The target was bL27, a protein of the large subunit of the bacterial ribosome.

Target sequence: MGIKAFGGQTISAGSIIVRQRGTRFHPGLNVGCGKDHTLFATTDGKVEFTTGGAKGRKFVNVVSA

The site was a patch of strands and loops, and the binder was an antibody Fv with a heavy chain (HC) and a light chain (LC).

Starting design: VH: QVQLVESGGGLVKPGGSLRLSCAASGFTFSTFIMTWIRQAPGQGLEWVSYIFANGRRIYYADSVKGRFTISRDNAKNSLFLQMNSLRVEDTAVYYCARNYNLYTIAVWGQGTTVTVSS VL: DIQMTQSPSSLSASVGDRVTITCRASQSIGDYLNWYQQKPGKAPKLLIYAADVLQSGVPSRFSGSGSGTDFTLTISSLQPEDFATYYCQQLDSNYRYTFGQGTRLEIK

In silico complex, binder last:
């Protein structure tokens, strides 16, 4: 379990960003989630972490250059 | 300004074919999942298909699988829906849309109308 | 397949009212429930994603809540421009999108 890519890091489509057991991190912009809660990039780009929503949840984003 | 403009709708007889196009502008088309959604007259929204940014992953609603083909041309900023073996129940406004992520459809075009009738 | 059932199917309300619309999934879907607004003759517009995150440009009178199977869209003080049809939507474990049947909100 853990974060596989840091904020600011460039990654490829399909690359795993976070492995987790629960939903500590949520899919944001251009991110998908597998059945095992693994977050992966849906496109090439740069990793960004944000918070949002009423619960203050953490989101993982992939921003295009 | 982000724009999605659908075209190619029209009147067609059951069993016929149509090809829908969606021209995208104002954003980097090649980085987004793109989706087709339809809405029959007076009815709710029904998902049709989506395609990943690189074109390698594609999903269809059961009601259209085997009859419809989604595709994209990232060099031309265009999304397509080839509709074969059309049925009366395919009559709807078809929307092109840009996804925010795998779960969320964020930006919608104006739609193009498909009418399948004898 | 996961069924999404909205309640009520329609309702009438007055400007200034607090309005609550619910969406129930036939199986747990976690937090990944979206809400859309559609006015007659127009394309849908995203209001809320991930159950409770307000989309940019959406007025703060809109809010979302819920997790698992039961989700709520709330309009704290109804405005004339809020009369529309509202849809919930989710992605299931087989990567298929499902919309609720819609809730039509009308002026009383």
């Amino acid at each position: 379990m853990g974060i596989k890519a840091f904020g600011g890091q460039t990654i490829s489509a399909g690359s795993i960003i976070v492995r987790q057991r629960g939903t500590r991190f949520h899919p944001g912009l251009n991110v998908g989630c597998g059945k095992d809660h693994t977050l992966f990039a849906t496109t090439d780009g740069k990793v960004e972490f944000t918070t949002g929503g009423a619960k203050g949840r953490k989101f993982v984003n992939v921003v295009s250059a | 300004q982000v724009q999605l403009v659908e075209s190619g709708g029209g009147l067609v007889k059951p069993g016929g074919s149509l090809r829908l196009s969606c021209a995208a502008s104002g954003f980097t088309f090649s980085t987004f999942i793109m989706t087709w959604i339809r809405q029959a007259p007076g009815q709710g929204l029904e998902w049709v298909s989506y395609i990943f940014a690189n074109g390698r992953r594609i999903y269809y609603a059961d009601s259209v699988k085997g009859r419809f083909t989604i595709s994209r041309d990232n060099a031309k900023n265009s999304l397509f829906l080839q509709m074969n073996s059309l049925r009366v129940e395919d009559t709807a406004v078809y929307y092109c849309a840009r996804n925010y992520n795998l779960y969320t459809i964020a930006v919608w075009g104006q739609g193009t109308t498909v009418t399948v009738s004898s | 397949d996961i069924q999404m059932t909205q309640s009520p199917s329609s309702l009438s309300a007055s400007v200034g009212d607090r309005v609550t619309i619910t969406c129930r999934a036939s199986q747990s879907i976690g937090d990944y429930l979206n809400w859309y607004q559609q006015k007659p003759g127009k394309a849908p517009k995203l209001l809320i994603y991930a159950a409770d995150v307000l989309q940019s440009g959406v007025p703060s009178r809109f809010s979302g809540s819920g997790s698992g199977t039961d989700f709520t869209l709330t309009i704290s003080s109804l405005q004339p421009e809020d009369f529309a049809t509202y849809y919930c939507q989710q992605l299931d474990s087989n990567y298929r999108y499902t919309f609720g049947q819609g809730t039509r909100l009308e002026i009383k």

The site took in target H26 to K35, F40 to T43, and G52 to F59, along with the C-terminal end. Residues were numbered sequentially along each chain, not by an antibody scheme. All structures and binding outcomes were computed predictions, untested by experiment.

## Trial 1: HC 101 and 103

HC N101I + Y103F altered CDR-H3 of the starting design. HC N101 had hydrogen-bonded to the backbone of target P27 and G28, while HC Y103 lay against target P27 and C33 and bonded to the C33 backbone. The result was a large predicted loss, and the antibody could no longer be placed reliably. Both substitutions removed hydrogen-bonding groups, a plausible cause, but their effects could not be separated.

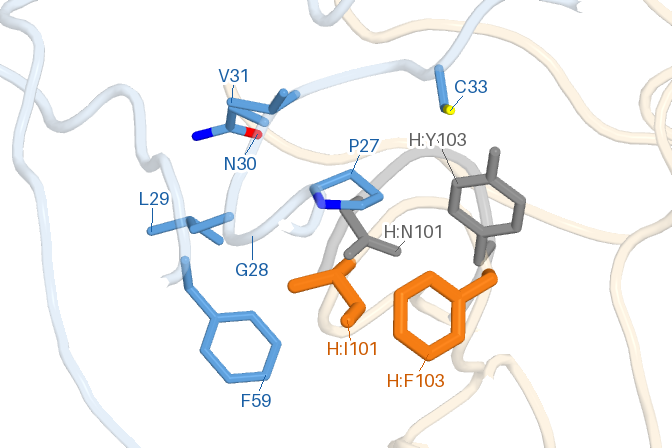
HC N101I + Y103F near target P27, G28 and C33, with old side chains gray, new ones orange and target residues blue. Throughout, dashed lines are the polar contacts of just the one model drawn; the text counts only contacts that most of the models share.

## Trial 2: HC 30 and 33

In HC S30G + I33M, the serine had only grazed target T43, and the isoleucine had rested on target T42. Predicted binding was sharply reduced. Both new residues kept those contacts, while HC T31 lost its packing on target T43 and gained a hydrogen bond to target S64. Such small shifts did not explain so large a loss.

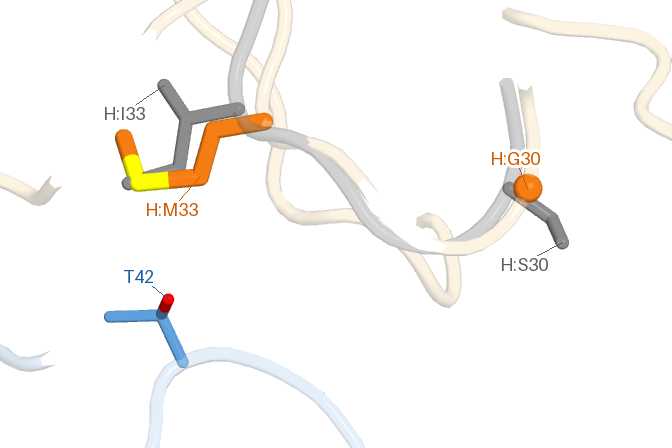
HC S30G + I33M beside target T42.

## Trial 3: LC 52 and 53

LC D52N + V53L changed CDR-L2. The aspartate had packed against target G53 and A54, bonded to the K55 backbone and formed a salt bridge with R57; the valine had touched target G53 and F59. Predicted binding was essentially unchanged, and the starting design stayed. LC N52 held only a hydrogen bond to target R57, and LC L53 only packing on target F59, which apparently sufficed here.

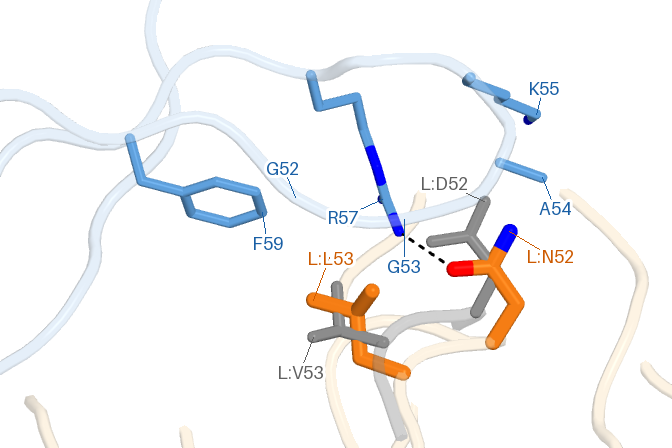
LC D52N + V53L with target G53, A54, K55, R57 and F59.

## Trial 4: HC 53 and LC 93

HC A53L + LC S93N replaced two peripheral residues, the alanine near target T42 and T43 and the serine near target K35. By the model, this variant was far less likely to bind. HC L53 pressed against both threonines, HC T31 lost its packing on target T43, and LC N93 remained marginal. The larger leucine may have crowded its neighbor.

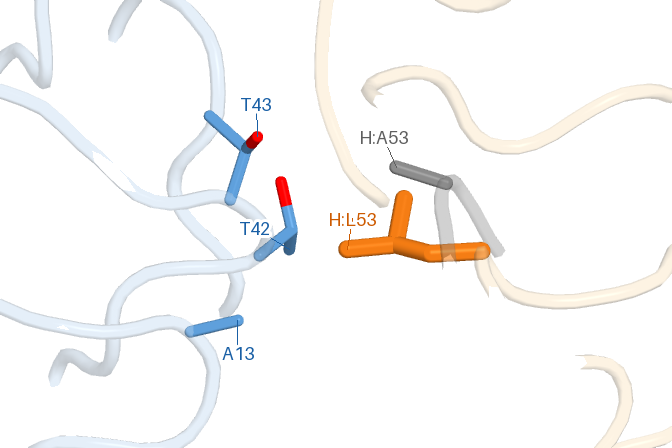
HC A53L near target A13, T42 and T43.

## Trial 5: HC 57 and LC 50

Before HC R57Q + LC A50D, the arginine had brushed target F40, and the alanine had packed on target F59 and bonded through its backbone to target R57. The pair brought a predicted loss. HC Q57 made no lasting contact, LC D50 only skimmed the target, and LC V53 also left target F59. A carboxylate probably suited that aromatic surface less than a methyl group did.

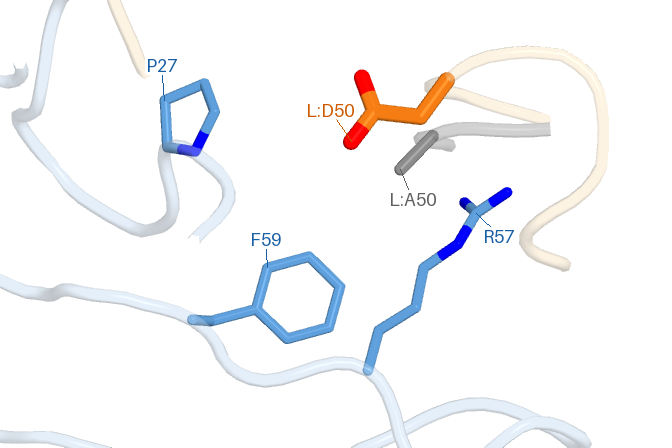
LC A50D among target P27, R57 and F59.

## Trial 6: HC 33 and LC 93

HC I33Y + LC S93D exchanged the isoleucine on target T42 and the serine at the edge of target K35. Predicted binding fell steeply, and no dependable arrangement of the complex emerged. A tyrosine ring may have fitted poorly against target T42, although the added charge could also have contributed.

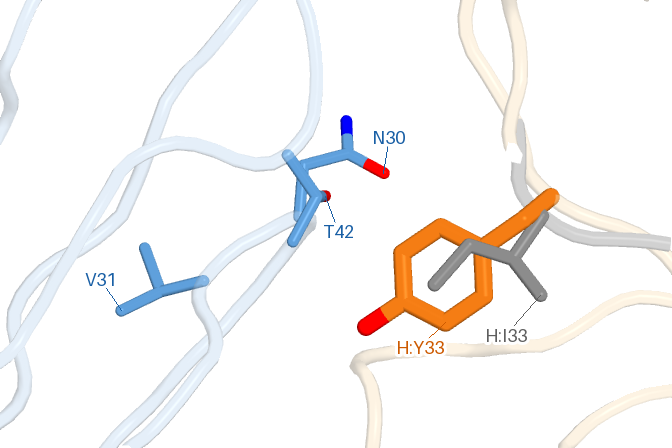
HC I33Y near target N30, V31 and T42.

## Trial 7: HC 101 and LC 32

HC N101E + LC Y32W replaced the asparagine bonded to the target P27 and G28 backbone, and a tyrosine that bonded to target H26 and lay on P27. A large predicted loss followed, with the docking too uncertain to assign contacts. Like isoleucine, glutamate offered no side-chain donor for backbone carbonyls, which suggested a need for the amide, though neither trial isolated it.

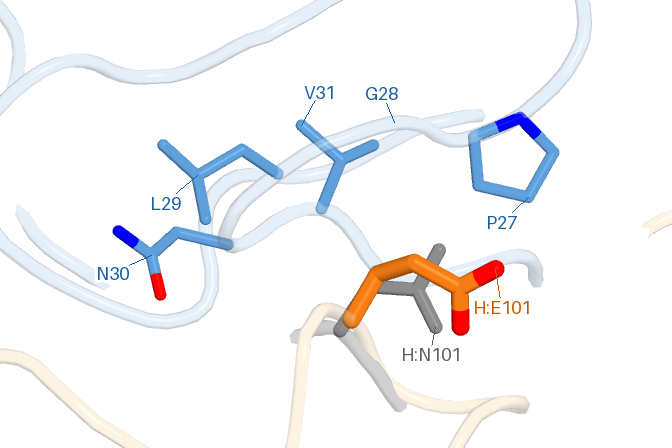
HC N101E alongside target P27 to V31.

## Trial 8: HC 100 and LC 95

HC Y100H + LC Y95W changed two tyrosines. The first had covered target G28 and L29 and bonded to the L29 and N30 backbone; the second had lightly touched target C33 to K35. Predicted binding was reduced. HC H100 kept the packing on target L29 and the main-chain bond to N30 but lost the rest, perhaps because histidine had a shorter reach. LC W95 stayed peripheral.

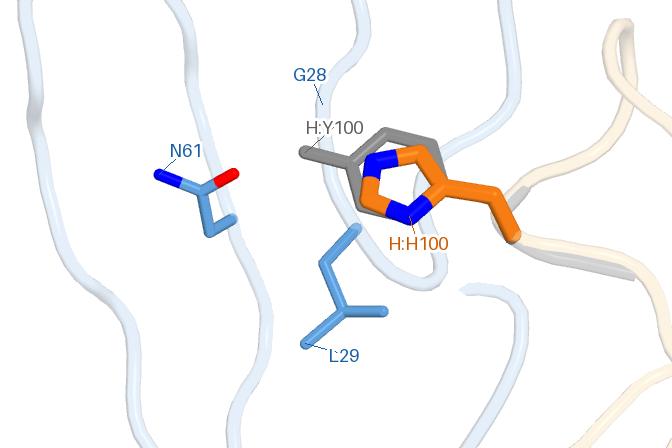
HC Y100H with target G28, L29 and N61.

## Trial 9: LC 31 and 52

LC D31Q + D52T removed two negative charges. Both aspartates had formed salt bridges with target R57, and LC D31 another with target K55. The model showed no clear gain or loss, so neither substitution was kept. Both new residues hydrogen-bonded to target R57, and LC Q31 also reached target T23. Neutral hydrogen bonds seemed able to replace the ion pairs in this setting.

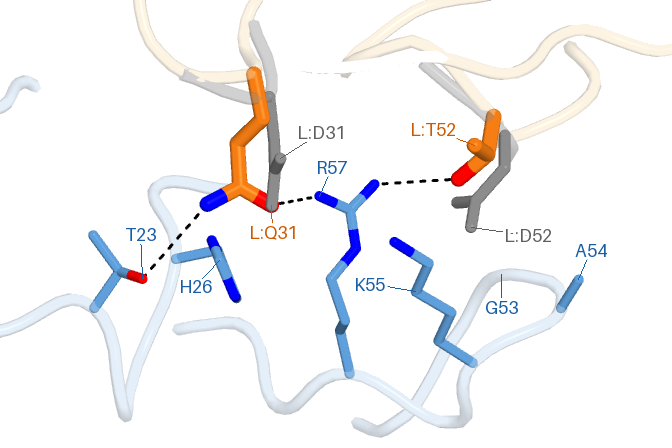
LC D31Q + D52T near target T23, K55 and R57.

## Trial 10: LC 31 and 32

LC D31V + Y32K replaced the aspartate paired with target K55 and R57 and the tyrosine on target H26 and P27. This gave a predicted gain and became the running best. LC V31 packed against target H26 and R57, and LC K32 against target P27 and C33. Nonpolar contact from the valine and the lysine's carbon chain may have outweighed the lost polar bonds, but the credit belonged to the pair.

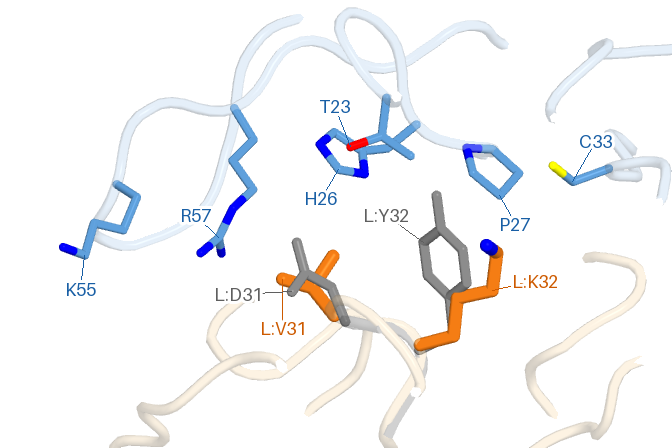
LC D31V + Y32K with target H26, P27, C33, K55 and R57.

## Trial 11: HC 33 and LC 32

On this new background, HC I33L + LC K32L altered the residues lying on target T42 and on target P27 and C33, respectively. The variant was less likely to bind, by the model. HC L33 had no stable contact, and LC L32 retained only target P27. Isoleucine's branching and lysine's length may each have helped to reach the surface.

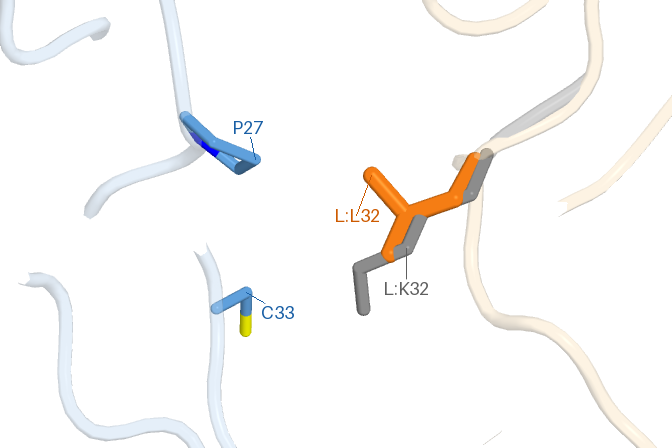
LC K32L beside target P27 and C33.

## Trial 12: HC 30 and LC 52

In HC S30T + LC D52T, the serine had lacked a steady partner, whereas the aspartate had held target G53 to K55 and R57, now with backbone bonds to both A54 and K55. Predicted binding was reduced. LC T52 kept just a hydrogen bond to target R57, and HC T30 grazed target T43. Since LC D52T had been tolerated in trial 9, the aspartate possibly mattered more once CDR-L1 had changed.

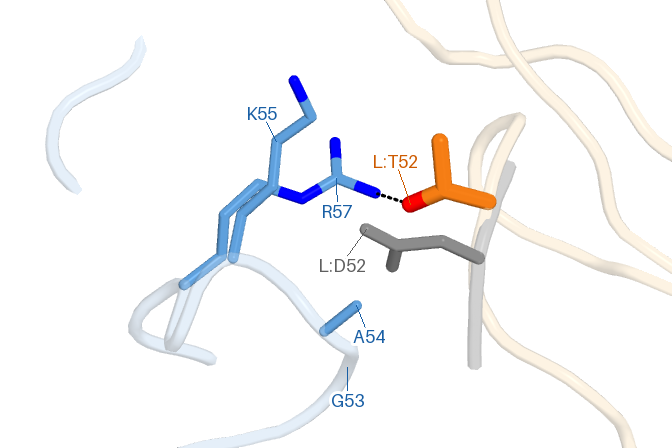
LC D52T near target G53, A54, K55 and R57.

## Trial 13: HC 33 and LC 52

HC I33Y + LC D52W put aromatic rings in place of the isoleucine on target T42 and the aspartate on target G53 to K55 and R57. The predicted loss was large, leaving no trustworthy model of the complex. Both trials containing HC I33Y ended this way, pointing to excess bulk there, though the tryptophan may also have clashed.

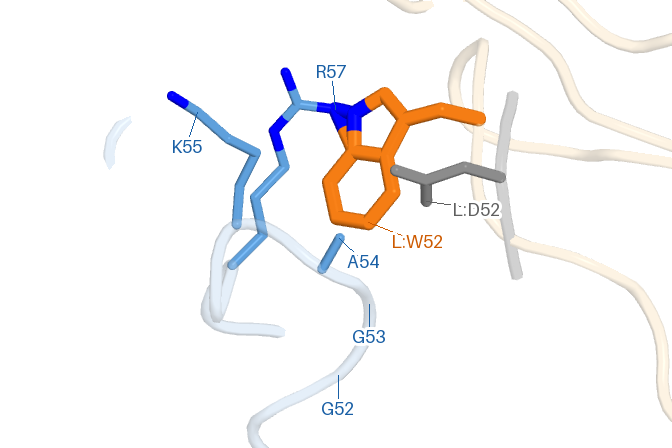
LC D52W near target G52 to K55 and R57.

## Trial 14: HC 103 and LC 31

HC Y103T + LC V31D shortened the tyrosine on target P27, G32 and C33 and reverted the valine on target H26 and R57. Predicted binding held about level, and the running best stood. HC T103 lost steady contact, while LC D31 bonded to target H26 and formed a salt bridge with target R57. Either the tyrosine was dispensable or the aspartate compensated for it.

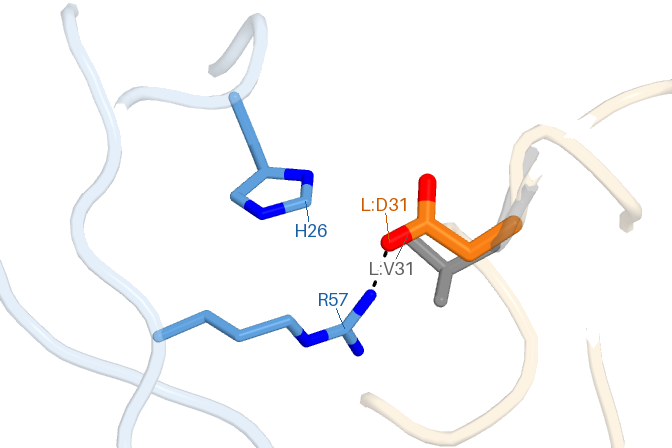
LC V31D with target H26 and R57.

## Trial 15: LC 52 and 95

LC D52N + Y95D replaced the aspartate holding target G53 to K55 and R57, and the tyrosine skimming target C33 to K35. The model rated binding less likely. LC N52 retained only a hydrogen bond to target R57, and LC D95 had no consistent partner. As in trial 12, neutralizing LC 52 may have cost more without LC D31, though the second substitution clouded that reading.

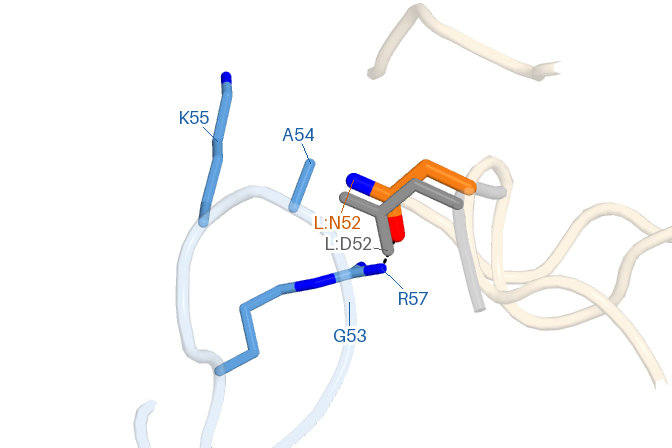
LC D52N beside target G53, A54, K55 and R57.

## Trial 16: HC 102 and 103

HC L102Q + Y103Q placed two glutamines in CDR-H3. The leucine had made a main-chain bond with target V31 and rested on G32; the tyrosine had covered target P27, G32 and C33. Predicted binding improved, making this the running best. HC Q102 touched the target only lightly, and HC Q103 packed on target P27. Elsewhere, HC F52 and HC R57 gained packing on target F40, as did LC Y95 on target K35. The flexible glutamines may have let the surrounding loops settle closer.

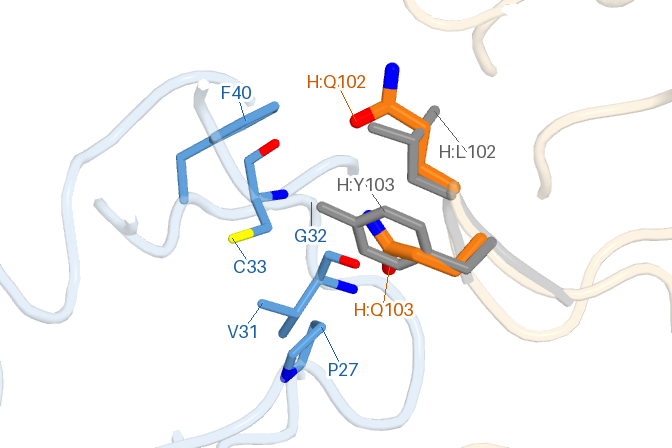
HC L102Q + Y103Q with target P27, V31, G32, C33 and F40.

## Trial 17: LC 93 and 94

LC S93T + N94L changed two residues in faint contact with target K35. Predicted binding was about the same, and the pair was not carried forward. LC T93 still brushed target K35, while LC L94 made no regular contact. Both probably lay too near the rim for these changes to matter.

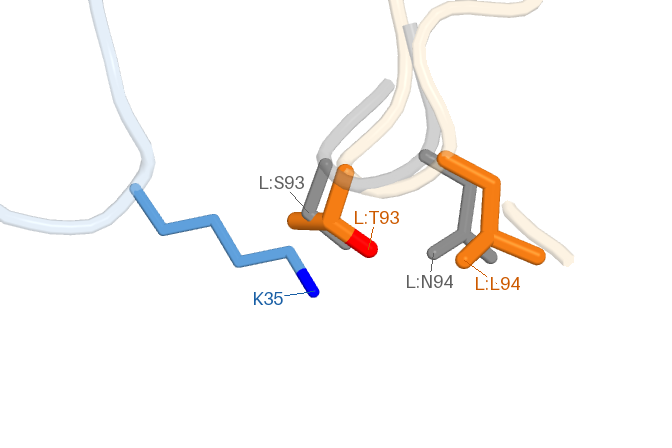
LC S93T + N94L near target K35.

## What the predictions favored

The best design overall came from trial 16 and carried HC L102Q + Y103Q with LC D31V + Y32K. By the model, it was far more likely to bind than the start, and its interface was predicted with confidence.

Final design: VH: QVQLVESGGGLVKPGGSLRLSCAASGFTFSTFIMTWIRQAPGQGLEWVSYIFANGRRIYYADSVKGRFTISRDNAKNSLFLQMNSLRVEDTAVYYCARNYNQQTIAVWGQGTTVTVSS VL: DIQMTQSPSSLSASVGDRVTITCRASQSIGVKLNWYQQKPGKAPKLLIYAADVLQSGVPSRFSGSGSGTDFTLTISSLQPEDFATYYCQQLDSNYRYTFGQGTRLEIK

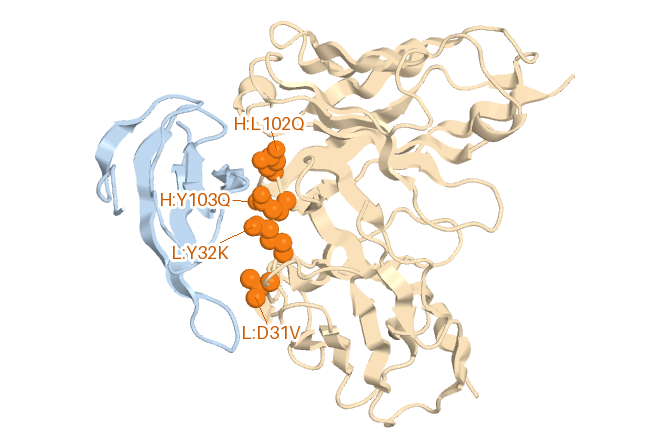
The final complex, with the target pale blue, the binder pale orange and side chains that differ from the start as orange spheres.

Because substitutions always came in pairs, preferences at single positions remained inferences. At the center, the predictions favored side chains that could hydrogen-bond to the backbone of target P27 to L29: tyrosine at HC 100 and asparagine at HC 101. Next to them, two glutamines were preferred over leucine and tyrosine, despite making less direct contact. Target F40 to T43 was covered by HC T31, I33, F52 and R57, and every variant that replaced the compact isoleucine showed a predicted loss.

On the LC side, the predictions favored valine at 31 with lysine at 32, against target H26, R57 and C33. Small nonpolar residues at LC 50 and 53 suited target F59, and aspartate at LC 52 suited target R57 and the adjacent loop, especially once LC 31 was neutral. They argued against added bulk at HC 33 or 53, a charge at LC 50, and loss of the hydrogen-bonding reach at HC 100 and 101.